# Tuning a minibinder against an Rrf2 family regulator

The target is an Rrf2 family transcriptional regulator from Candidatus Collierbacteria, possibly just one domain of it. The binder is a helical miniprotein of 91 residues. All structures and binding effects here are computed rather than measured, and they may be mistaken.

Target sequence: MVAVMALFDFTKKADYGLVMLAVLASKGKHKTVSVRELVDGKKLPRAFTAQIGKSLVEAGILGSKEGRGGGYFLIDDPSEVTLRQALTAIEGEIAPVGCVAGSMKTCPLDGNCGHQDLMSTLGTEMARVLEGYSLADLVK

Starting binder: MSKKEKRIKELEEVRKKFLEFVEKHGDEKSPARAIVLFIAYQLLIRILKLLGFSDQVESLKSKSKSRTKKYVKEGVISEAQMKKYRKGINQ

Predicted structure:
């Protein structure tokens, strides 16, 4: 379920993250793009830009530069970073959504939901497909 | 309900979500959006193959081929990207 939702209805965070990474990939390795350019030039929300930038720096995908002329830059060539790595860094750990713990004590489909078999298969196939693409594929 | 029937219902939900995604984002003019769409095509086609829906597999492959041509014509993706997406779809 989460894997299907991530592909067919991207969270706003993942969506903005791919836009941000597309800009950085278009510049290439070690080229700094300012937060102002991302926010004003690509209309990325400032809060999401800061949050996503922090996550990507913590994952070792981006570096940051402080001060005048500062911003974010790709540490490695865009072809060296898979979409699996990038999306994992942005999304983090995702809690299950299919069961509403606050409003239900027991899921009527517990353990016998056909969703588990298909979602498991989709999760595996999504990971495999995402490993076949890199940040270089985000640009023409 | 049998395992096969449950899988068919799940596939219908996945197809519904996929079609909603295409309707909502099919006019997007960026390489980053195009790759998400074609990852979704690859995923759905692989699931249909695993479940034995050969006619639907061929239909989706044809639709994806048309979409890659459209994107190249519109300048959204390069010829090389189209080739890569089609290779991924035909695995």
């Amino acid at each position: 379920m989460v894997a299907v939702m991530a592909l067919f209805d991207f969270t706003k965070k993942a969506d903005y993250g791919l836009v941000m990474l597309a800009v950085l990939a278009s510049k290439g390795k070690h080229k700094t793009v300012s937060v102002r350019e991302l926010v004003d030039g690509k209309k990325l929300p400032r809060a999401f830009t800061a949050q996503i930038g922090k996550s990507l720096v913590e994952a070792g995908i981006l570096g940051s530069k402080e001060g005048r002329g500062g911003g974010y830059f790709l540490i490695d060539d865009p072809s060296e970073v898979t979409l699996r790595q990038a999306l994992t860094a942005i999304e983090g750990e995702i809690a299950p959504v299919g069961c509403v713990a606050g409003s239900m004590k027991t899921c009527p489909l517990d353990g016998n939901c056909g969703h588990q078999d298909l979602m498991s298969t989709l999760g595996t196939e999504m990971a495999r497909v995402l490993e076949g693409y890199s940040l270089a594929d985000l640009v023409k | 309900m049998s395992k096969k029937e449950k899988r068919i219902k799940e596939l219908e939900e996945v197809r519904k979500k996929f079609l909603e995604f295409v309707e909502k984002h099919g006019d997007e003019k960026s390489p980053a959006r195009a790759i998400v769409l074609f990852i979704a095509y690859q995923l759905l086609i692989r699931i249909l193959k695993l479940l034995g829906f050969s006619d639907q597999v061929e239909s989706l492959k044809s639709k994806s081929k048309s979409r890659t041509k459209k994107y190249v014509k519109e300048g959204v993706i390069s010829e090389a990207q189209m080739k890569k997406y089609r290779k991924g779809i035909n695995q």

The starting design lays its second helix across a largely hydrophobic surface. Binder Ile35, Ile39, Leu43 and Ile47 meet target side chains including Leu7, Leu122, Val129 and Tyr133, while binder Arg33 and Arg46 form salt bridges with target Asp15 and Glu125. From helix 1, Val14 and Phe18 rest against target Phe8. Binder Pro31, Gly75, Gln81 and Lys84 gather around the target's C-terminal stretch, which ends at Lys140.

Each round makes substitutions in the parent sequence, the best design so far, and is judged against it.

## Round 1: R46I

R46I brings a large predicted gain and enters the parent sequence. In helix 2, Arg46 pairs with target Glu125 but also sits near the like charge of target Arg128. Isoleucine keeps a nonpolar contact with Glu125, and binder Leu50 now reaches target Leu118 and Leu122, although Val14 leaves target Phe8. Relief from repulsion and tighter packing probably outweigh the salt bridge.

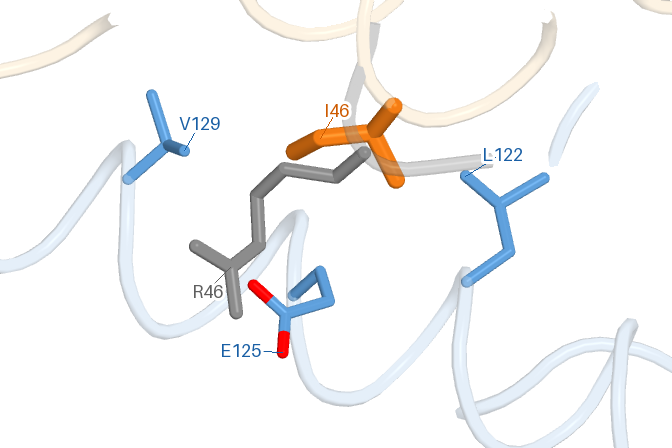
R46I near target Leu122, Glu125 and Val129, with the old side chain gray, the new one orange and target residues blue. These views use one predicted model apiece and draw its polar contacts as dashes; the discussion ignores those that don't recur across predictions.

## Round 2: E5N

With E5N, predicted binding is reduced, so Glu5 stays. Neither residue at this helix 1 position makes a lasting contact with the target. The cause may lie within the binder, since asparagine favors helices less than glutamate does.

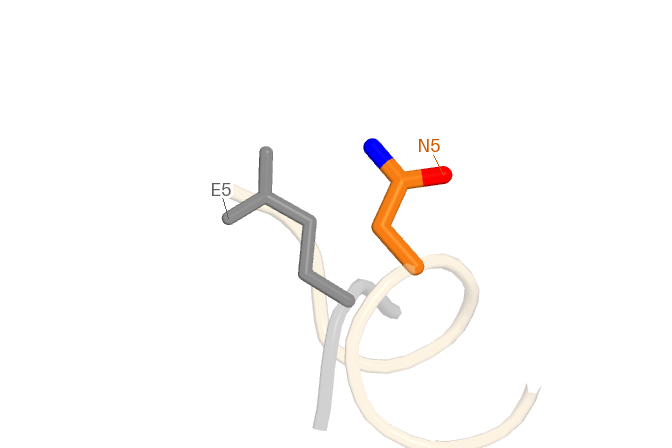
E5N, with no target residue close enough to be drawn.

## Round 3: R7H

R7H underperforms in silico and is dropped. Arg7, in helix 1, lies against target His115, whereas histidine finds no stable partner. The shorter side chain may be unable to span the gap. Binder Gln81 also loses its hydrogen bond to the backbone of target Asp137.

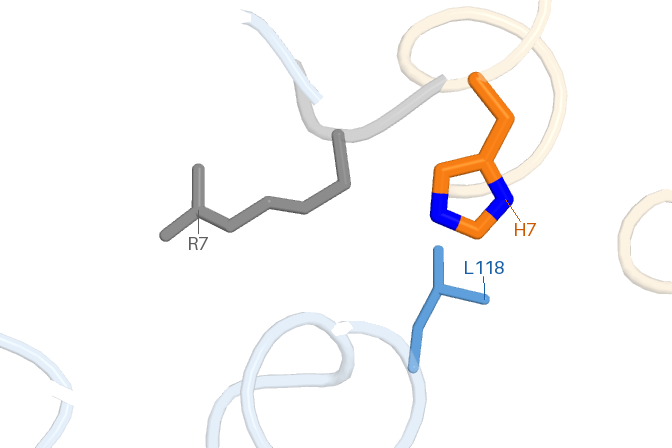
R7H near target Leu118.

## Round 4: I39V/I46E

I39V/I46E causes a large predicted loss and is discarded. The variant cannot be placed reliably on the target. In the parent's helix 2, Ile39 touches target Leu130 and Tyr133, and Ile46 touches Glu125. Valine could leave a gap, and glutamate could repel Glu125, but their effects cannot be separated.

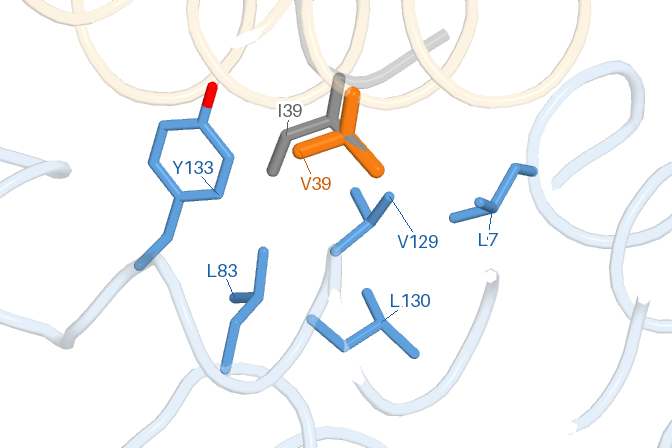
I39V among target Leu7, Leu83, Val129, Leu130 and Tyr133.

## Round 5: G75Q

G75Q is expected to be a much weaker binder, and the parent stands. This loop position hydrogen-bonds through its backbone to target Lys140 both before and after, so the contacts do not explain the result. The loop may need a backbone shape that glycine adopts more easily.

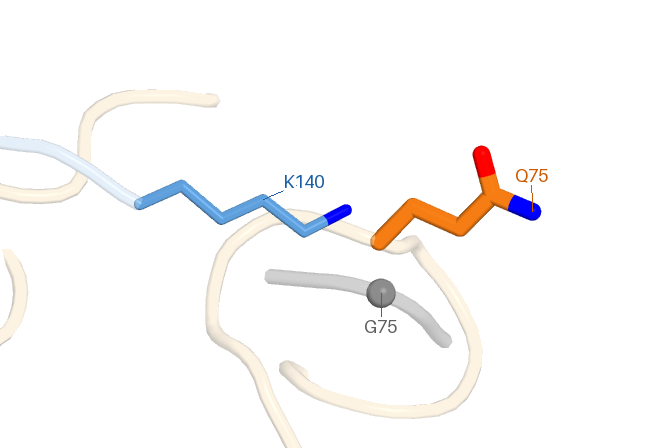
G75Q beside target Lys140.

## Round 6: K4I/K84E

Predicted binding is far weaker with K4I/K84E, which is set aside. No dependable complex emerges. Lys4 in helix 1 has no regular target partner, but Lys84 in helix 4 forms a salt bridge with target Asp137, hydrogen-bonds to the Gly132 backbone and leans on Tyr133. Reversing that charge is the likelier culprit, though it is not tested alone.

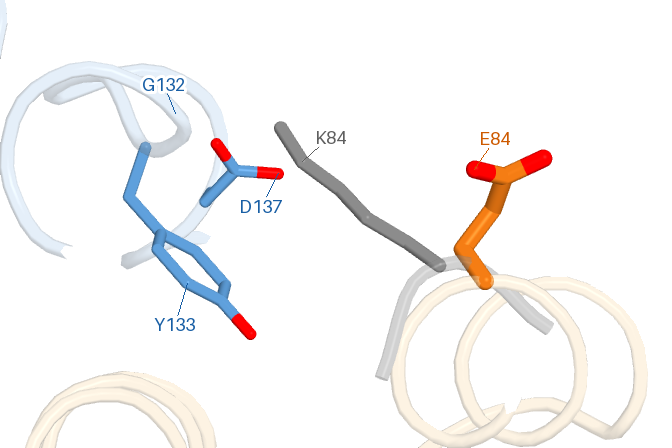
K84E, overlaid on the parent's pose, near target Gly132, Tyr133 and Asp137.

## Round 7: V14K

V14K gives a predicted loss and is not kept. Val14 in helix 1 nestles against target Val4 and Met5, while lysine only grazes Leu7. The binder shifts, and its Arg33 loses the salt bridge to target Asp15. A long, charged side chain seems ill suited to this nonpolar patch.

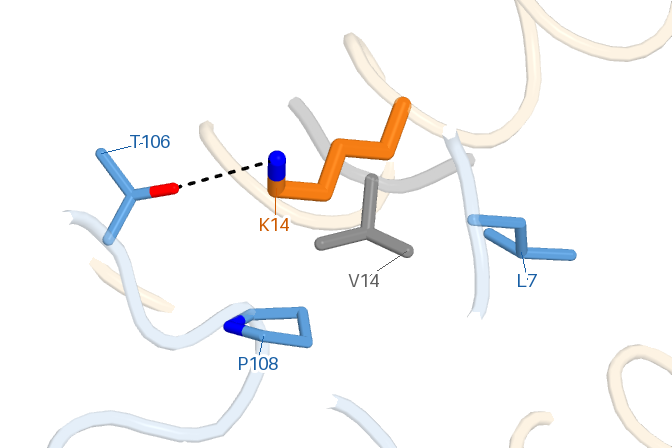
V14K near target Leu7, Thr106 and Pro108.

## Round 8: E5R

E5R is expected to be a weaker binder, leaving the parent as it is. Position 5 again stays clear of the target, so its contacts offer no explanation. Arginine suits helices well, which makes helix preference an incomplete account of round 2. Both substitutions remove a negative charge, which may help stabilize this lysine-rich end of the binder.

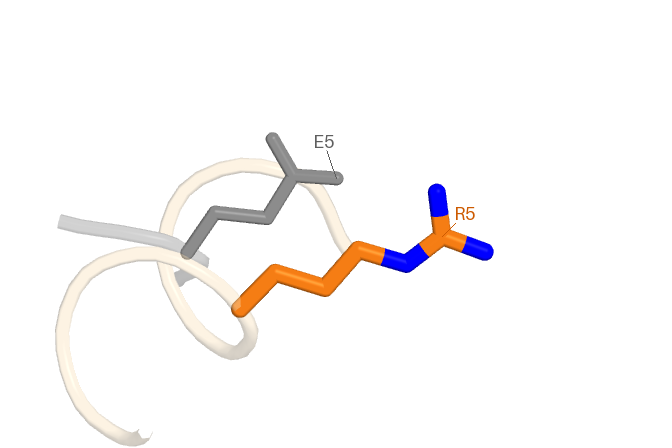
E5R, with no target residue near enough to appear.

## Round 9: I77G

I77G underperforms badly in silico and goes no further. The model no longer settles on a bound arrangement. Ile77 only brushes target Lys140, so its role is probably structural: it may brace the loop that carries Gly75, which another glycine could loosen.

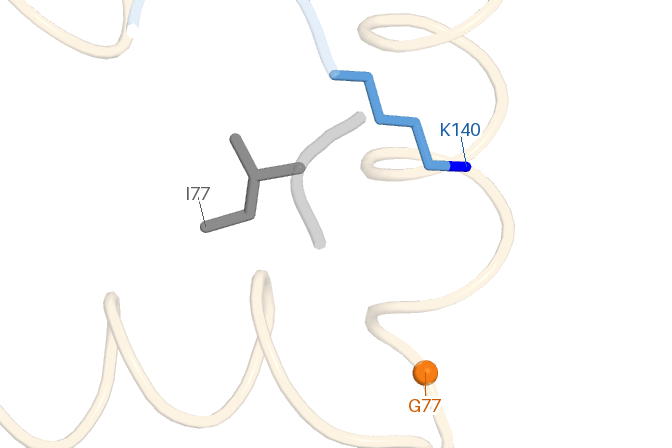
I77G, overlaid on the parent's pose, near target Lys140.

## Round 10: K17R

Predicted binding is weaker with K17R, so lysine remains. Lys17 in helix 1 touches target Met5 and forms a salt bridge with Asp9. Arginine retains Met5 but loses Asp9. The charge is the same, so the broader tip of arginine may simply fit less well.

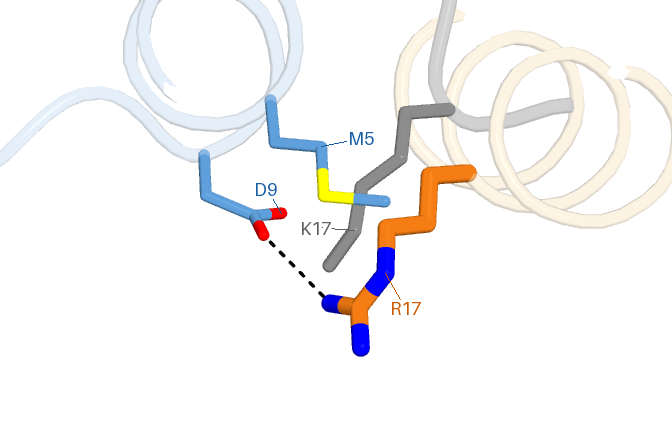
K17R beside target Met5 and Asp9.

## Round 11: L43I

L43I outperforms the parent sequence in silico and is carried forward. In helix 2, leucine contacts target Phe8, Met126 and Val129, and isoleucine keeps Phe8 and Met126. No added contact accounts for the gain. Branching closer to the backbone may fit this hydrophobic pocket better.

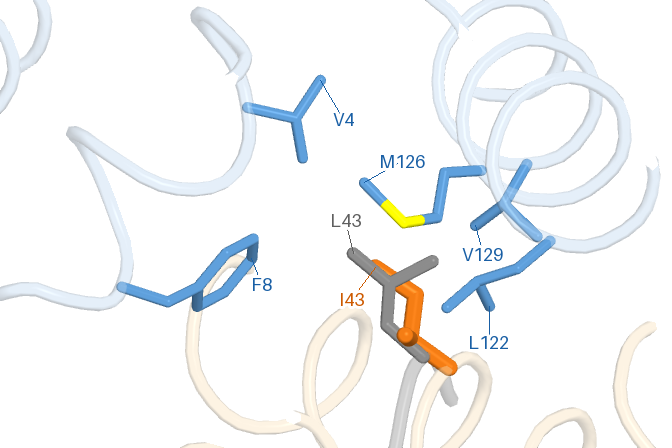
L43I among target Val4, Phe8, Leu122, Met126 and Val129.

## Round 12: P31H

P31H leaves predicted binding essentially unchanged, and proline is retained. Pro31, early in helix 2, rests against target Val139 and Lys140. Histidine adds contact with Leu138 and hydrogen bonds to the backbone of Asp137 and Val139. However, binder Ala32, Gln42 and Gln81 lose hydrogen bonds to the target, so the changes appear to cancel.

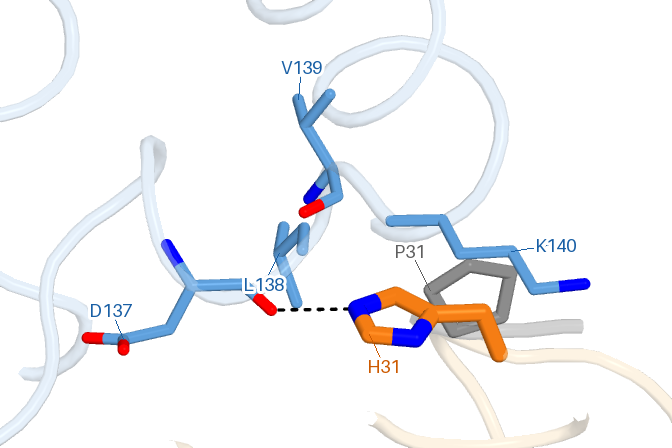
P31H beside target Asp137, Leu138, Val139 and Lys140.

## Round 13: F21Y

F21Y produces a large predicted loss and is rejected. Phe21 in helix 1 lies against target Phe8, but the tyrosine variant has no trustworthy docked position. The added hydroxyl may crowd this nonpolar site or be buried without a hydrogen-bonding partner.

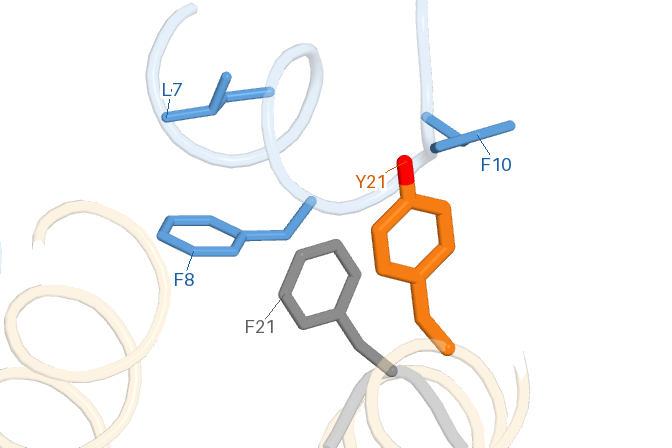
F21Y, overlaid on the parent's pose, near target Leu7, Phe8 and Phe10.

## Round 14: F18T/R33E

With F18T/R33E, predicted binding is improved, and both substitutions join the parent sequence. Phe18 in helix 1 covers target Met5 and Phe8, whereas threonine just skims Leu7. In helix 2, position 33 trades its salt bridge with target Asp15 for a hydrogen bond to the Met1 backbone and contact with Met1 and Val2.

Helix 1 also finds new partners: Val14 meets target Pro96, Lys17 meets Val97, and Phe21 leaves Phe8 and meets Ala6. The target's N-terminal segment seems to sit differently, but neither substitution can take the credit alone.

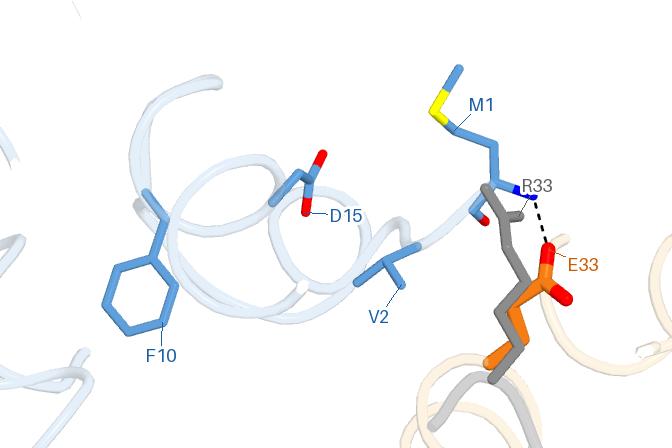
R33E near target Met1, Val2, Phe10 and Asp15.

## Round 15: A40M

A40M results in a predicted loss, so Ala40 stays. Alanine in helix 2 touches target Leu7, and methionine reaches Thr11 as well. Meanwhile, binder Val14 loses target Pro96 and Leu122, and Lys17 loses Val97. The extra bulk probably disturbs the seating of helix 1.

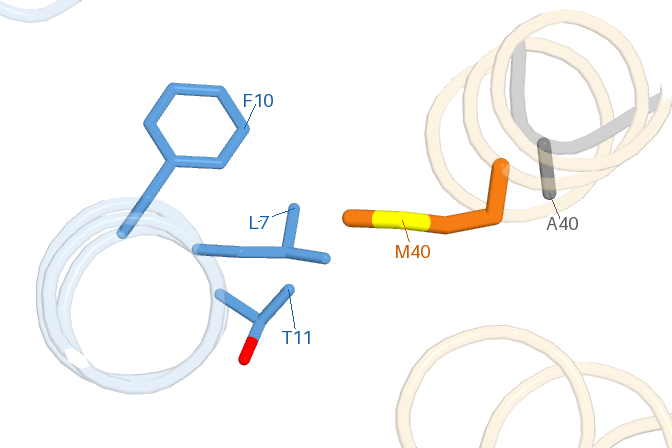
A40M near target Leu7, Phe10 and Thr11.

## Round 16: R7K/I77V

R7K/I77V is expected to be a far weaker binder and is not adopted. Its placement on the target is uncertain. In the current parent, Arg7 forms a salt bridge with target Asp117 and touches Met119, while Ile77 has only glancing contact with Lys140. Either shortened side chain could be responsible, as rounds 3 and 9 show sensitivity at both positions.

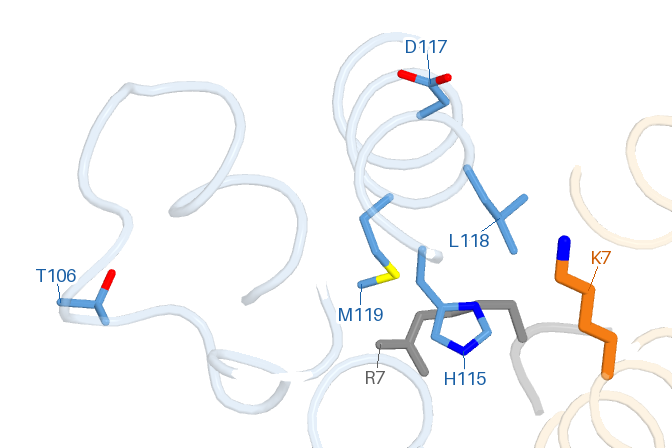
R7K near target Thr106, His115, Asp117, Leu118 and Met119.

## Round 17: E33D

E33D sharply reduces predicted binding, and glutamate is kept. Aspartate has the same charge but is a methylene shorter, and it loses hold of target Met1 and Val2. Binder Val14, Lys17 and Ile43 also part from target Pro96, Val97 and Leu7, respectively. Reach, then, appears to matter here, and negative charge alone is not enough.

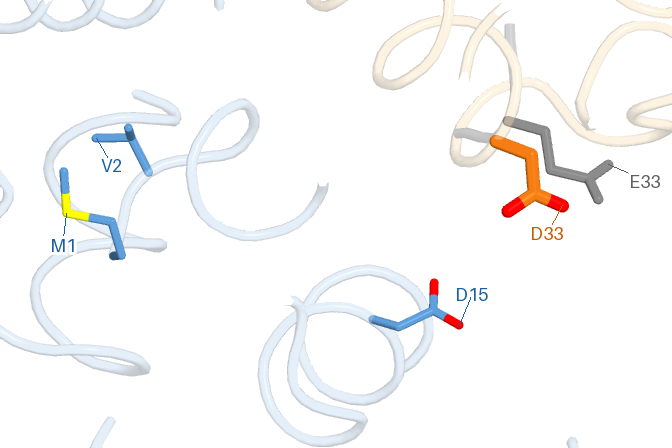
E33D near target Met1, Val2 and Asp15.

## Round 18: K3M

Predicted binding is about the same with K3M, and the parent is unaltered. Near the start of helix 1, lysine lightly touches target Thr106, and methionine lightly touches Asp110. This position lies at the rim of the interface and seems to contribute little with either residue.

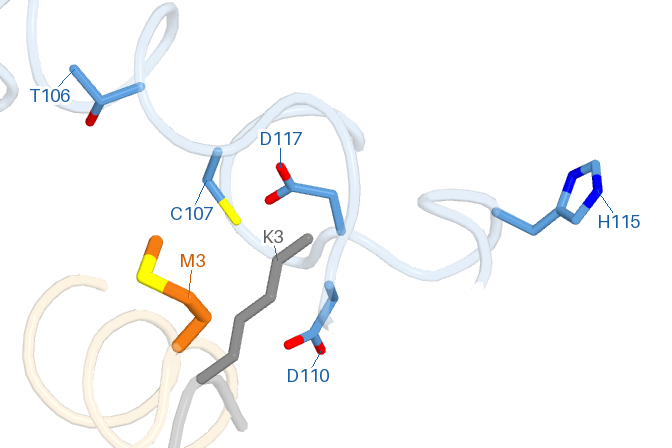
K3M near target Thr106, Cys107, Asp110, His115 and Asp117.

## Round 19: P31N/E33R

P31N/E33R underperforms by a wide margin in silico and is left behind. Pro31 contacts target Leu138, Val139 and Lys140, but asparagine keeps only Lys140. Arg33 regains the salt bridge to target Asp15 in place of the Met1 and Val2 contacts. The binder shifts, and helix 1 loses target Pro96, Val97 and Ala6. This undoes much of the arrangement from round 14, though either substitution may contribute.

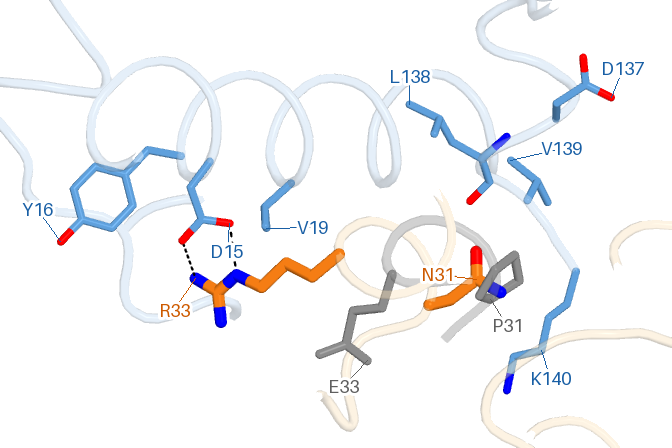
P31N/E33R near target Asp15, Tyr16, Val19 and Asp137 through Lys140.

## The best design

The best design comes from round 14 and carries F18T/R33E/L43I/R46I. It is expected to be a much stronger binder than the start, and its interface is modelled with confidence.

Final binder: MSKKEKRIKELEEVRKKTLEFVEKHGDEKSPAEAIVLFIAYQILIIILKLLGFSDQVESLKSKSKSRTKKYVKEGVISEAQMKKYRKGINQ

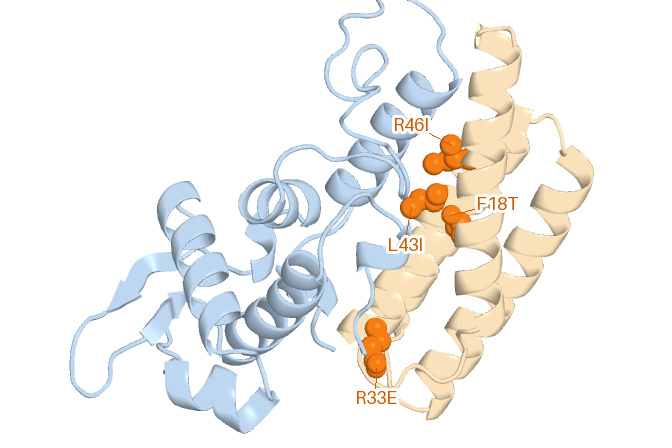
The final complex, with the target pale blue, the binder pale orange and the side chains that differ from the start as orange spheres.

## What this target wants

The predictions favor a hydrophobic face on helix 2. Binder Ile39, Ile43, Ile47 and Leu50 cover target Leu7, Phe8, Leu118, Leu122, Met126, Val129 and Tyr133. Isoleucine is preferred to leucine at 43 and to arginine at 46, and alanine to methionine at 40. On helix 1, nonpolar Val14 and Phe21 are favored, along with Arg7, which reaches target Asp117.

Around the edges, the predictions favor a full-length glutamate at 33, alongside Thr18, to engage the target's N-terminus. Binder Pro31, Ala32, Gly75, Gln81, Lys84 and Tyr85 hold its C-terminal stretch, with the positive Lys84 facing target Asp137.

The models argue against adding charge or a hydroxyl at positions 14 and 21, respectively, replacing Gly75, or stripping the side chain from Ile77. Even conservative swaps such as E33D and K17R can carry a predicted cost, as can changes at Glu5, away from the interface. Finally, a salt bridge or an extra hydrogen bond is worth having only if the surrounding fit holds up.